The problem at this site is to cover a patch of hydrophobic side chains while accommodating the charges and exposed backbone around it. The target is a two-component response regulator from Peptoniphilus, possibly just one domain of it, and the binder is a helical minibinder of 64 residues.

Target: MDFEIKIDEAYKLPKTFVYTDKITEEVLSIKSFVLENSESLLIGFLDEKIKILNPAKIYRIYTENSKVFAESIDEKYLVKKRIYQLEDILKSKKFVRISNSELINLNLVDSFDLSYSGTISVKMKNNSKTFVSRRYVKKIKETLGI

Starting binder: QKSTQEFVLLAMKAAKKYSKKKDLKKAKKAFKKLYKEAKKQGNQEAAFIIVLIYMDAIEEIKKQ

Modelled complex:
Amino acid sequence: MDFEIKIDEAYKLPKTFVYTDKITEEVLSIKSFVLENSESLLIGFLDEKIKILNPAKIYRIYTENSKVFAESIDEKYLVKKRIYQLEDILKSKKFVRISNSELINLNLVDSFDLSYSGTISVKMKNNSKTFVSRRYVKKIKETLGI
Amino acid sequence: QKSTQEFVLLAMKAAKKYSKKKDLKKAKKAFKKLYKEAKKQGNQEAAFIIVLIYMDAIEEIKKQ
């Protein structure tokens, strides 16, 4: 395999081109490396497939068994970034961190429950349920200045 | 349609207006109205912040 690096001021982020006559396992490995190292894209892995996830269609991102998953309407994708990294990436997409281990998409919330526990119960539009921890209720208020 | 900041201002105003133990029922009604309005406009960020302000308001009333 040959390679070439071109320096061009117009590319503030690197762009990768692969010139090939066939999609081989080697070419797919290059694609995987480029996508896995993206600082701005939400990348999901499922059944040997790599997909650029649309944040608008992701309900929850959470840790389970030391792995991070993104829940869509149809699938659960493995994500190879940590919750704190994803919080930064998804900040502009109305994702909110609700515990050490979970982000939710506010645009896909069905309802919030106003109960007395010092937590907030959340029902997502796909009927999944979670809650904002007491620690994160406090943190969110501090961030909002309320 | 109201912005998120307008909803926040109204929720904080309601918390201040209905801050006494005698106002508990009025507070719940005012916050429920704001919450429903934010949801109707599709402003889930505002709806969430309204819930946060409401929790504080109700806790302050119950401490009395």
């Amino acid at each position: 395999m040959d390679f070439e690096i071109k320096i061009d001021e117009a590319y503030k982020l690197p762009k990768t081109f692969v010139y090939t006559d066939k999609i081989t396992e080697e070419v797919l490995s290059i694609k995987s490396f480029v996508l896995e190292n993206s600082e701005s894209l939400l990348i999901g892995f499922l059944d040997e497939k790599i997909k650029i996830l649309n944040p608008a269609k992701i309900y929850r991102i959470y840790t389970e068994n030391s792995k991070v998953f993104a829940e869509s309407i149809d699938e659960k994708y493995l994500v190879k970034k940590r919750i704190y990294q994803l919080e930064d990436i998804l900040k502009s997409k109305k994702f909110v961190r609700i515990s050490n281990s979970e982000l939710i998409n506010l645009n896909l919330v069905d309802s919030f429950d106003l109960s007395y526990s010092g937590t907030i119960s959340v029902k997502m539009k796909n009927n999944s349920k979670t809650f904002v921890s007491r620690r994160y209720v406090k943190k969110i208020k501090e961030t909002l200045g309320i | 349609q109201k912005s998120t900041q307008e909803f926040v201002l109204l929720a904080m105003k309601a918390a201040k207006k209905y801050s006494k133990k005698k106002d508990l029922k009025k507070a719940k009604k005012a916050f429920k109205k704001l919450y429903k309005e934010a949801k109707k406009q599709g402003n889930q960020e505002a709806a969430f912040i309204i819930v946060l302000i409401y929790m504080d308001a109700i806790e302050e009333i119950k401490k009395q």

The structures and changes in binding described here are all predictions, not measurements. Residues numbered above 64 are the target's, and the rest are the binder's unless stated otherwise.

At the start, binder helix 3 lays Phe48, Val51, Leu52 and Met55 across a patch that includes Phe112, Leu114, Ile120 and Ile140. Glu45 and Asp56 form salt bridges with Lys94 and Lys141, while Tyr35, Lys39 and Gln44 hydrogen-bond to the target's backbone.

## Mutant 1

Phe48Arg with Tyr54Trp and Asp56Glu is likely a major setback. No reliable pose emerges, so we can reason only from the old contacts. Phe48 sits among Leu106, Phe112, Val132 and Ile140, where burying a charge should be costly, although the other two substitutions may contribute.

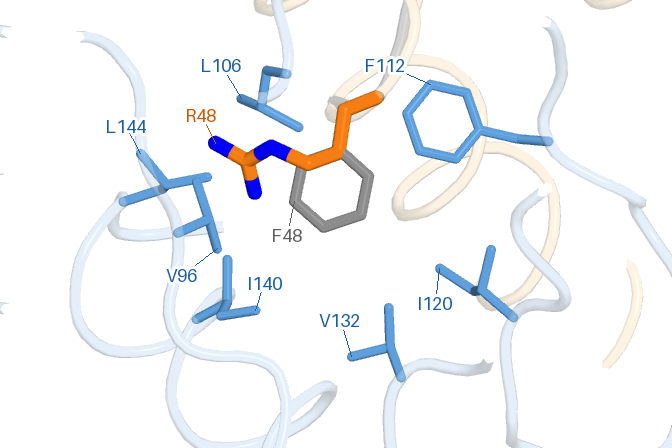
Phe48Arg overlaid on the earlier pose near Leu106, Phe112 and Ile140, with the old side chain gray, the new orange and target residues blue. The close-ups each come from a single predicted structure, whose polar contacts are dashed; the discussion ignores those that don't recur across predictions.

## Mutant 2

With Met12Trp and Ile58Met, predicted binding holds steady against the starting design. Trp12 on helix 1 rests on Ile146 and Met58 on Tyr116, where their predecessors only brushed the target. Ile146 also trades Ile53 for Leu52. This extra peripheral packing apparently buys little, and neither substitution is kept.

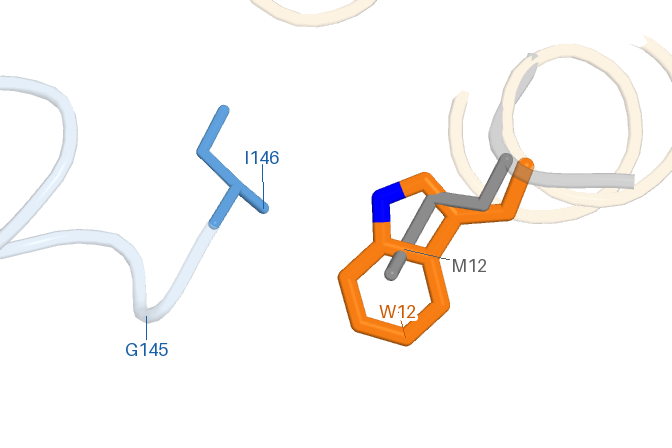
Met12Trp beside the target's Gly145 and Ile146.

## Mutant 3

After Val51Glu, Tyr54Lys and Asp56Gln, the binder is expected to lose much of its affinity. The complex cannot be modelled with confidence. Two residues that lay against Leu114 become charged, and the carboxylate that paired with Lys141 becomes neutral. Any of these could be responsible.

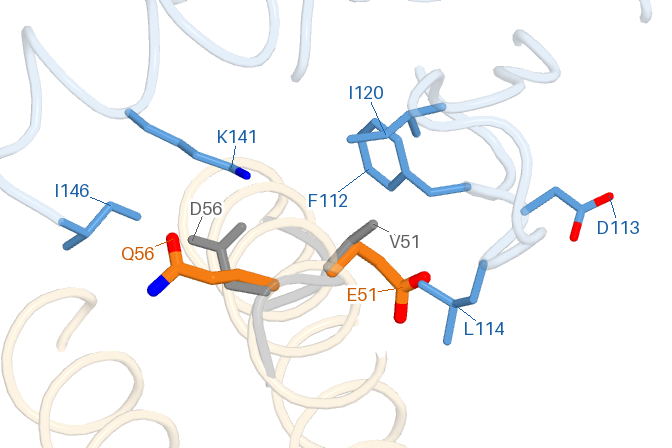
Val51Glu and Asp56Gln overlaid on the earlier pose, near Leu114, Ile120 and Lys141.

## Mutant 4

After Tyr35Phe, Phe48Leu and Val51Leu, the computed affinity is far lower, with no dependable pose. Conservative as they look, these substitutions remove the hydroxyl available to bond to the Phe112 backbone, take the ring out of the hydrophobic patch and lengthen its neighbour. Shape probably matters here as well as hydrophobicity.

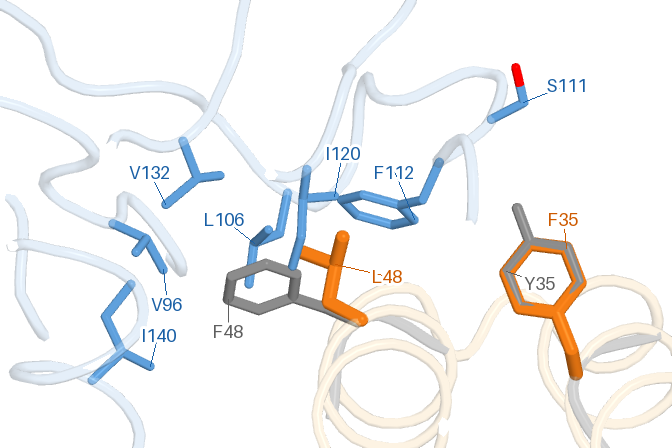
Phe48Leu and Tyr35Phe overlaid on the earlier pose, around Leu106, Phe112 and Ile140.

## Mutant 5

If Lys28Ser and Asp56Tyr go in, the starting design is predicted to remain much the better binder. The mutant finds no convincing placement. Lys28 had no stable contact with the target, so suspicion falls on losing the salt bridge from Asp56 to Lys141, though the pair is not separated.

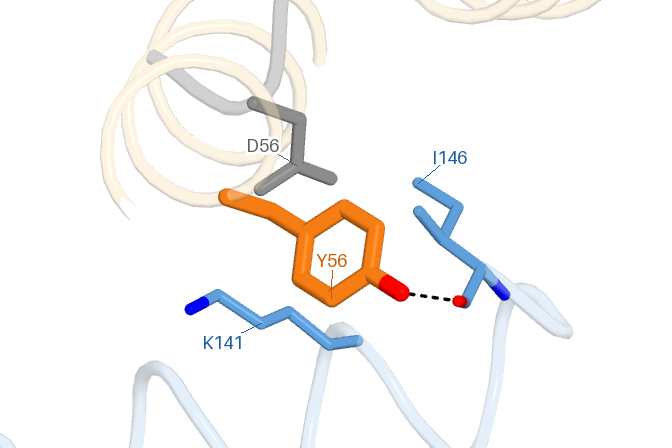
Asp56Tyr with the target's Lys141 and Ile146.

## Mutant 6

Lys28Phe with Tyr54Ala is likely an improvement. On helix 2, Phe28 now lies across Leu114, Ser115 and Tyr116, while Ala54 largely gives up the tyrosine's contact with Leu114. Leu24 also reaches Tyr116, Met12 meets Ile146, and Phe48 exchanges Val132 for Val96, although Val51 and Leu52 each lose a partner.

My reading is that shrinking one side chain makes room for a better-placed ring from the neighbouring helix. Both substitutions carry forward in the best design so far.

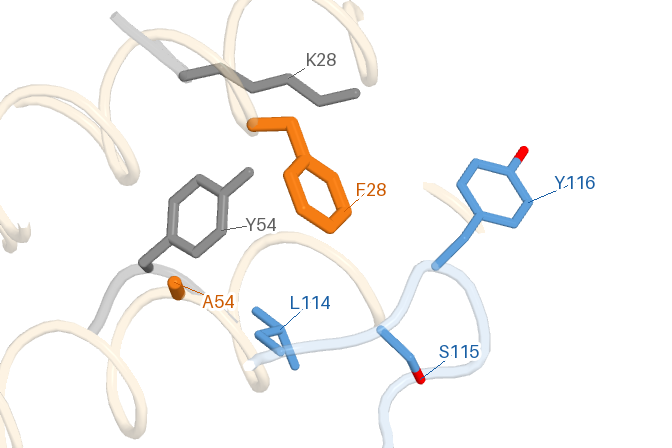
Lys28Phe and Tyr54Ala beside Leu114, Ser115 and Tyr116.

## Mutant 7

With Val8Leu, Phe28Leu and Glu59Asn, predicted binding deteriorates sharply, and the pose becomes uncertain. Val8 and Glu59 only grazed the target, so Phe28 is the natural suspect. Leucine may be unable to cover Leu114 through Tyr116 as a flat ring does.

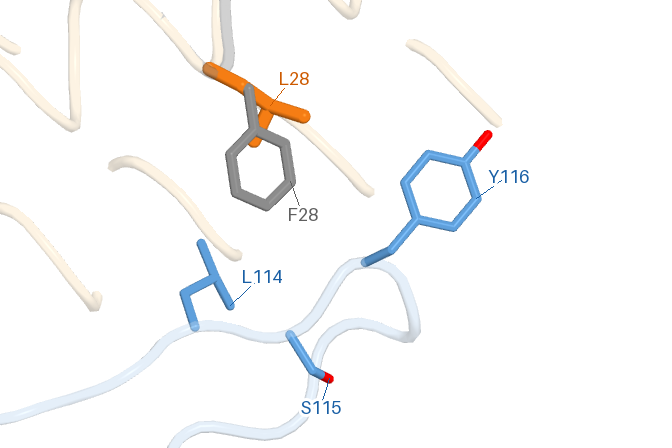
Phe28Leu overlaid on the earlier pose, against Leu114, Ser115 and Tyr116.

## Mutant 8

After Ile53Tyr and Asp56Tyr, the binder should show a loss in predicted affinity. Both rings reach Ile146, while Met12 and Ile49 lose it and Phe48 leaves Leu144. Tyr56 still touches Lys141, but the salt bridge passes to Glu59. The new contacts seem not to repay those they replace.

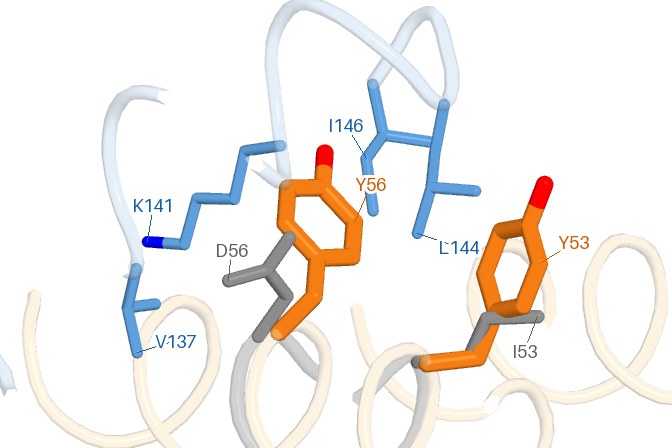
Ile53Tyr and Asp56Tyr near Lys141, Leu144 and Ile146.

## Mutant 9

After Phe48Ile and Leu52Tyr, the modelled affinity is much lower, and no trustworthy pose remains. Phe48 spanned Val96, Leu106, Phe112, Ile140 and Leu144, and Leu52 fitted against Val137 and Ile140. Isoleucine may underfill the first space, and tyrosine may crowd the second.

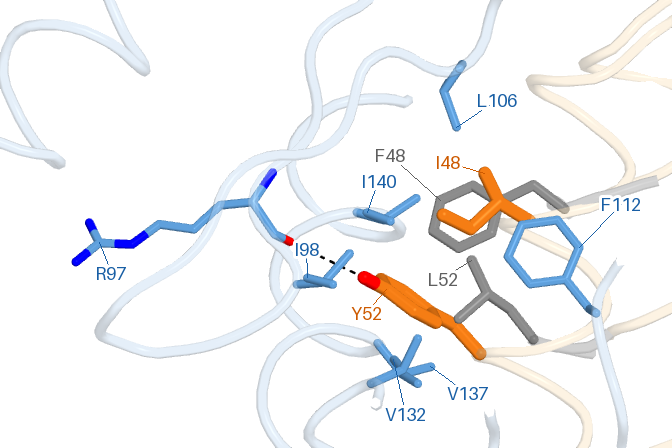
Phe48Ile and Leu52Tyr among Leu106, Phe112, Val137 and Ile140.

## Mutant 10

If Met12Val, Tyr35Phe and Phe48Tyr are introduced, the best design so far is expected to bind far better than the mutant, which has no well-defined pose. Position 48 keeps its ring but brings a hydroxyl into nonpolar surroundings. The Tyr35 hydrogen bond and the Met12 contact with Ile146 are also at stake, so the cause is ambiguous.

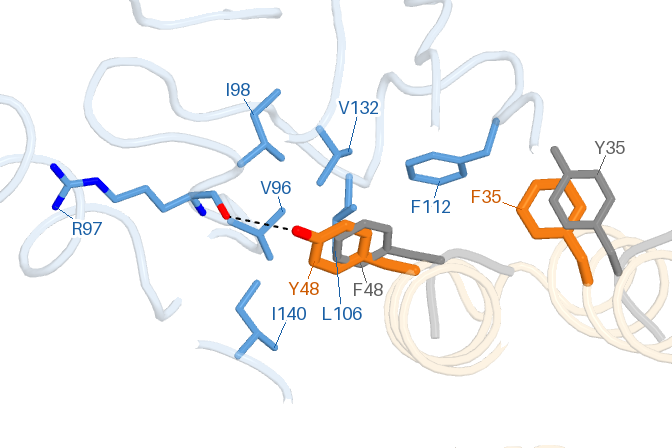
Phe48Tyr and Tyr35Phe near Val96, Leu106, Phe112 and Ile140.

## Mutant 11

Leu24Val with Ile49Leu and Leu52Gly is likely a large step backward. Val24 scarcely reaches Tyr116, Leu49 gives up Ile146, and Gly52 has no side chain to offer Val137 and Ile140. Glycine also tends to destabilize helices. New contacts from Glu45 to Leu106 and Phe48 to Ile98 apparently cannot compensate.

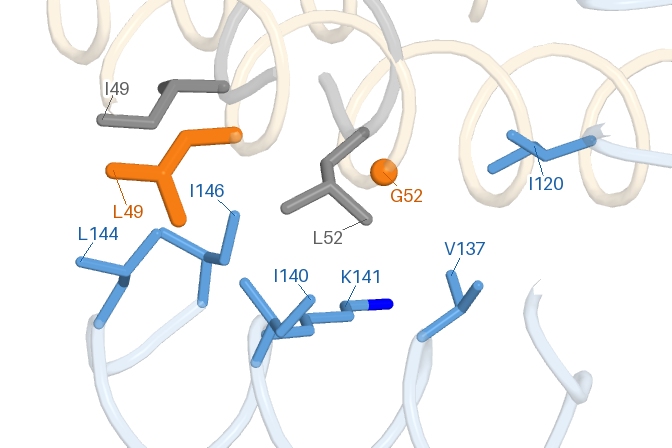
Leu52Gly and Ile49Leu near Val137, Ile140 and Ile146.

## Mutant 12

With Tyr35Leu, Gln44Asn and Met55Tyr, predicted binding improves. Asn44 hydrogen-bonds to the backbone of both Leu106 and Val109, where the longer glutamine bonded only to Val109. Tyr55 keeps Gly118, Ile120 and Val137, trading Leu114 for Arg134, whose long side chain suits an aromatic neighbour.

Leu35 loses the hydrogen bond to Phe112 and most of the packing, so that bond is dispensable in this setting. Nearby, Lys32 forms a salt bridge with Asp113, and Lys39 switches from the backbone of Asp110 to its carboxylate. No one substitution can take the credit, and all three join the best design so far.

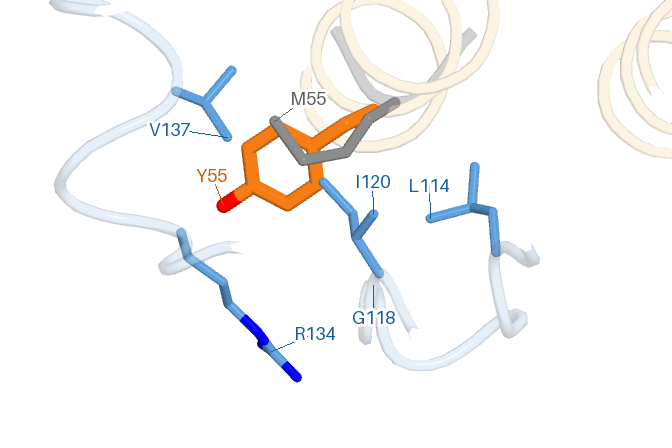
Met55Tyr among Gly118, Ile120, Arg134 and Val137.

## Mutant 13

After Phe28Arg and Leu35Ile, the binder is predicted to suffer a steep drop in affinity, with no credible pose. Arginine puts a flexible, charged chain where the ring covered Leu114 through Tyr116. Leu35 hardly touched the target, though a β-branched replacement could disturb helix 2.

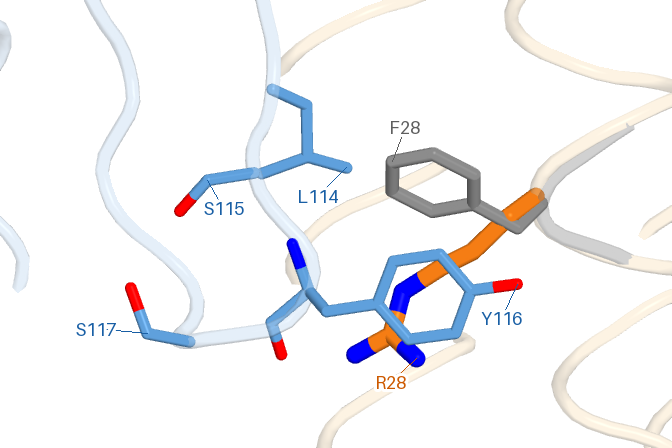
Phe28Arg overlaid on the earlier pose, beside Leu114, Ser115 and Tyr116.

## Mutant 14

After Ile49Gly, Val51Ile and Lys63Ser, the computed affinity is far lower. The binder shifts: Gly49 leaves Ile146 and merely grazes the target's Ile43, Ile51 has no lasting partner, and Leu24 and Lys39 lose their packing. Position 63 makes no stable contact either way, so the two central substitutions are the likelier cause.

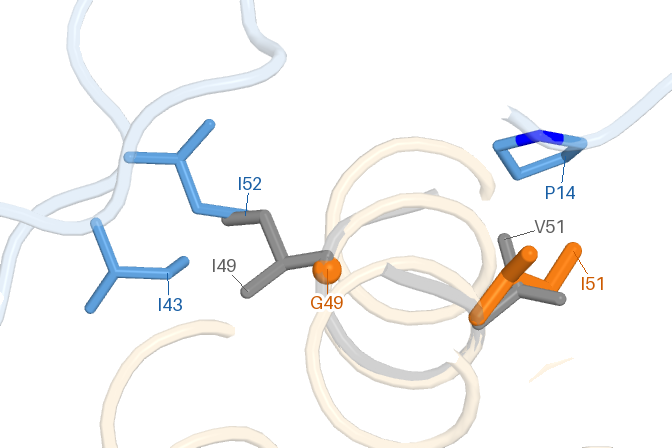
Val51Ile and Ile49Gly, with the old binder overlaid on the new pose, near the target's Pro14, Ile43 and Ile52.

## Mutant 15

If Lys32Asn, Val51Ile and Lys62Leu go ahead, the best design so far keeps its predicted advantage. Here Ile51 fits, adding Asp113 and Leu114 to its contacts with Phe112 and Ile120. However, Asn32 loses the salt bridge to Asp113, and Leu62 loses the lysine's hydrogen bond to the Tyr116 backbone. These polar losses plausibly outweigh the added packing.

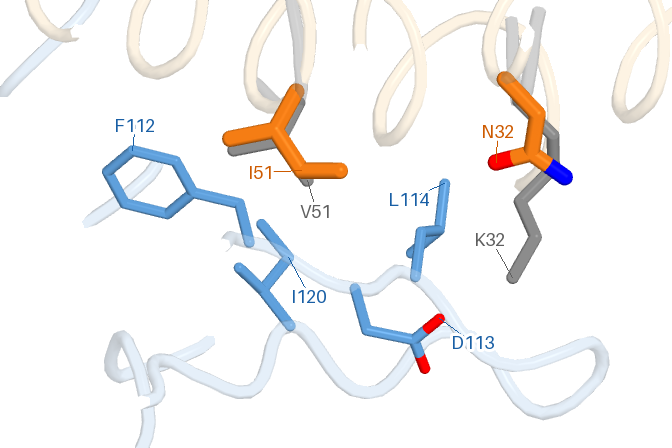
Val51Ile and Lys32Asn near Phe112, Asp113, Leu114 and Ile120.

## Mutant 16

Ala47Val with Leu52Val and Ala54Leu is likely a severe setback. Val47 still meets Phe112, but Val52 keeps only Ile140, losing Val137 and Lys141. Leu54 takes up Leu114 while Phe28 loses both Leu114 and Ser115, and Leu24 leaves Tyr116. Despite some new contacts elsewhere, this suggests that bulk at 54 competes with the ring at 28.

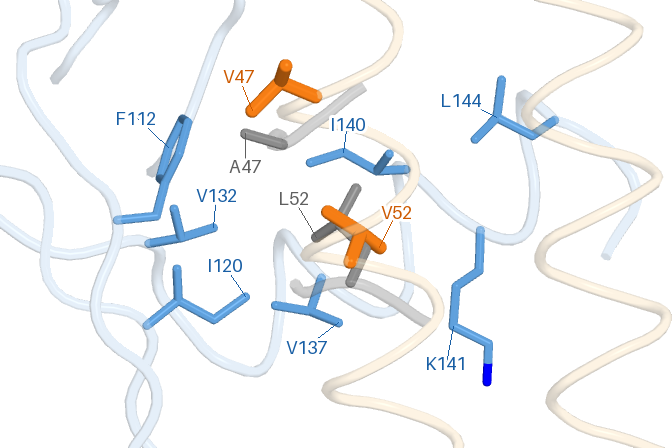
Leu52Val and Ala47Val near Phe112, Val137, Ile140 and Lys141.

## Mutant 17

With Met12Ile and Ala54Ser, predicted binding is essentially unchanged. Ile12 gives up what had become a marginal contact with Ile146, and Ser54 skims Leu114 just as alanine did, consistent with small size being what counts there. Neither is kept.

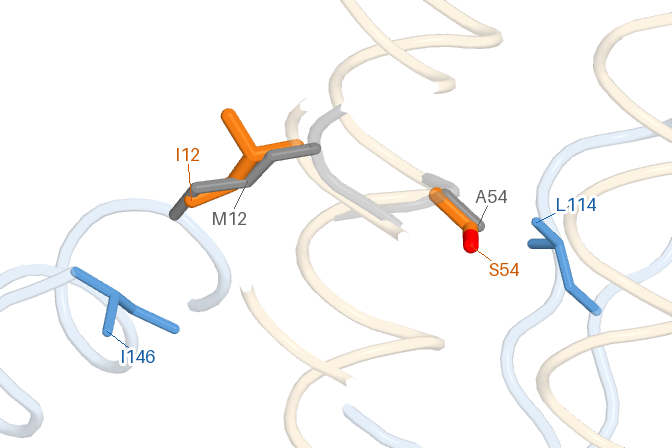
Ala54Ser and Met12Ile with Leu114 and Ile146.

## What the target wants

The best design overall is mutant 12, which carries Lys28Phe, Tyr35Leu, Gln44Asn, Tyr54Ala and Met55Tyr. It has a confidently modelled interface and is predicted to bind far better than the starting design.

Final binder: QKSTQEFVLLAMKAAKKYSKKKDLKKAFKAFKKLLKEAKKQGNNEAAFIIVLIAYDAIEEIKKQ

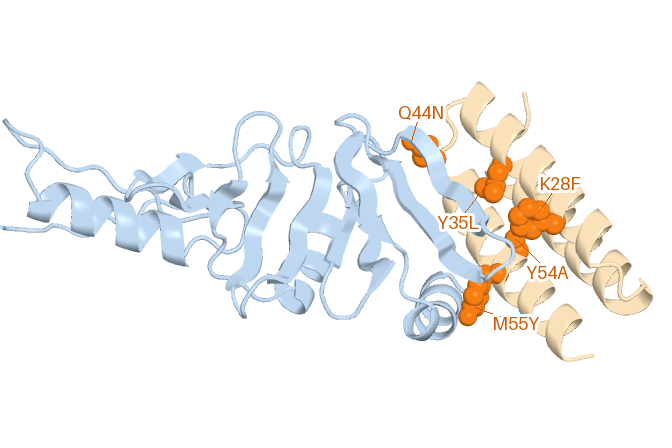
The final complex, with the target pale blue, the binder pale orange and side chains that differ from the start as orange spheres.

The predictions favor a closely fitted hydrophobic centre on helix 3: phenylalanine at 48 among Leu106, Phe112 and Ile140, valine at 51 against Phe112 and Ile120, and leucine at 52 against Val137 and Ile140. Every mutant altering one of these fares worse, although each carries other substitutions too. Beside them, Ile49 covers Ile146 and Tyr55 reaches Arg134. On the flank from Leu114 to Tyr116, the preferred arrangement is phenylalanine at 28, supported by Leu24, with alanine or serine at 54.

Around the rim, the predictions favor complementary charges, with Lys32 and Lys39 facing Asp113 and Asp110, and Glu45 and Asp56 facing Lys94 and Lys141. Asn44 and Lys62 supply hydrogen bonds to exposed backbone. They argue against charges or glycine in the hydrophobic centre, bulk at 54 alongside Phe28, and trading polar partners at the rim for extra packing. Added bulk at 12 and 58 brings no predicted benefit.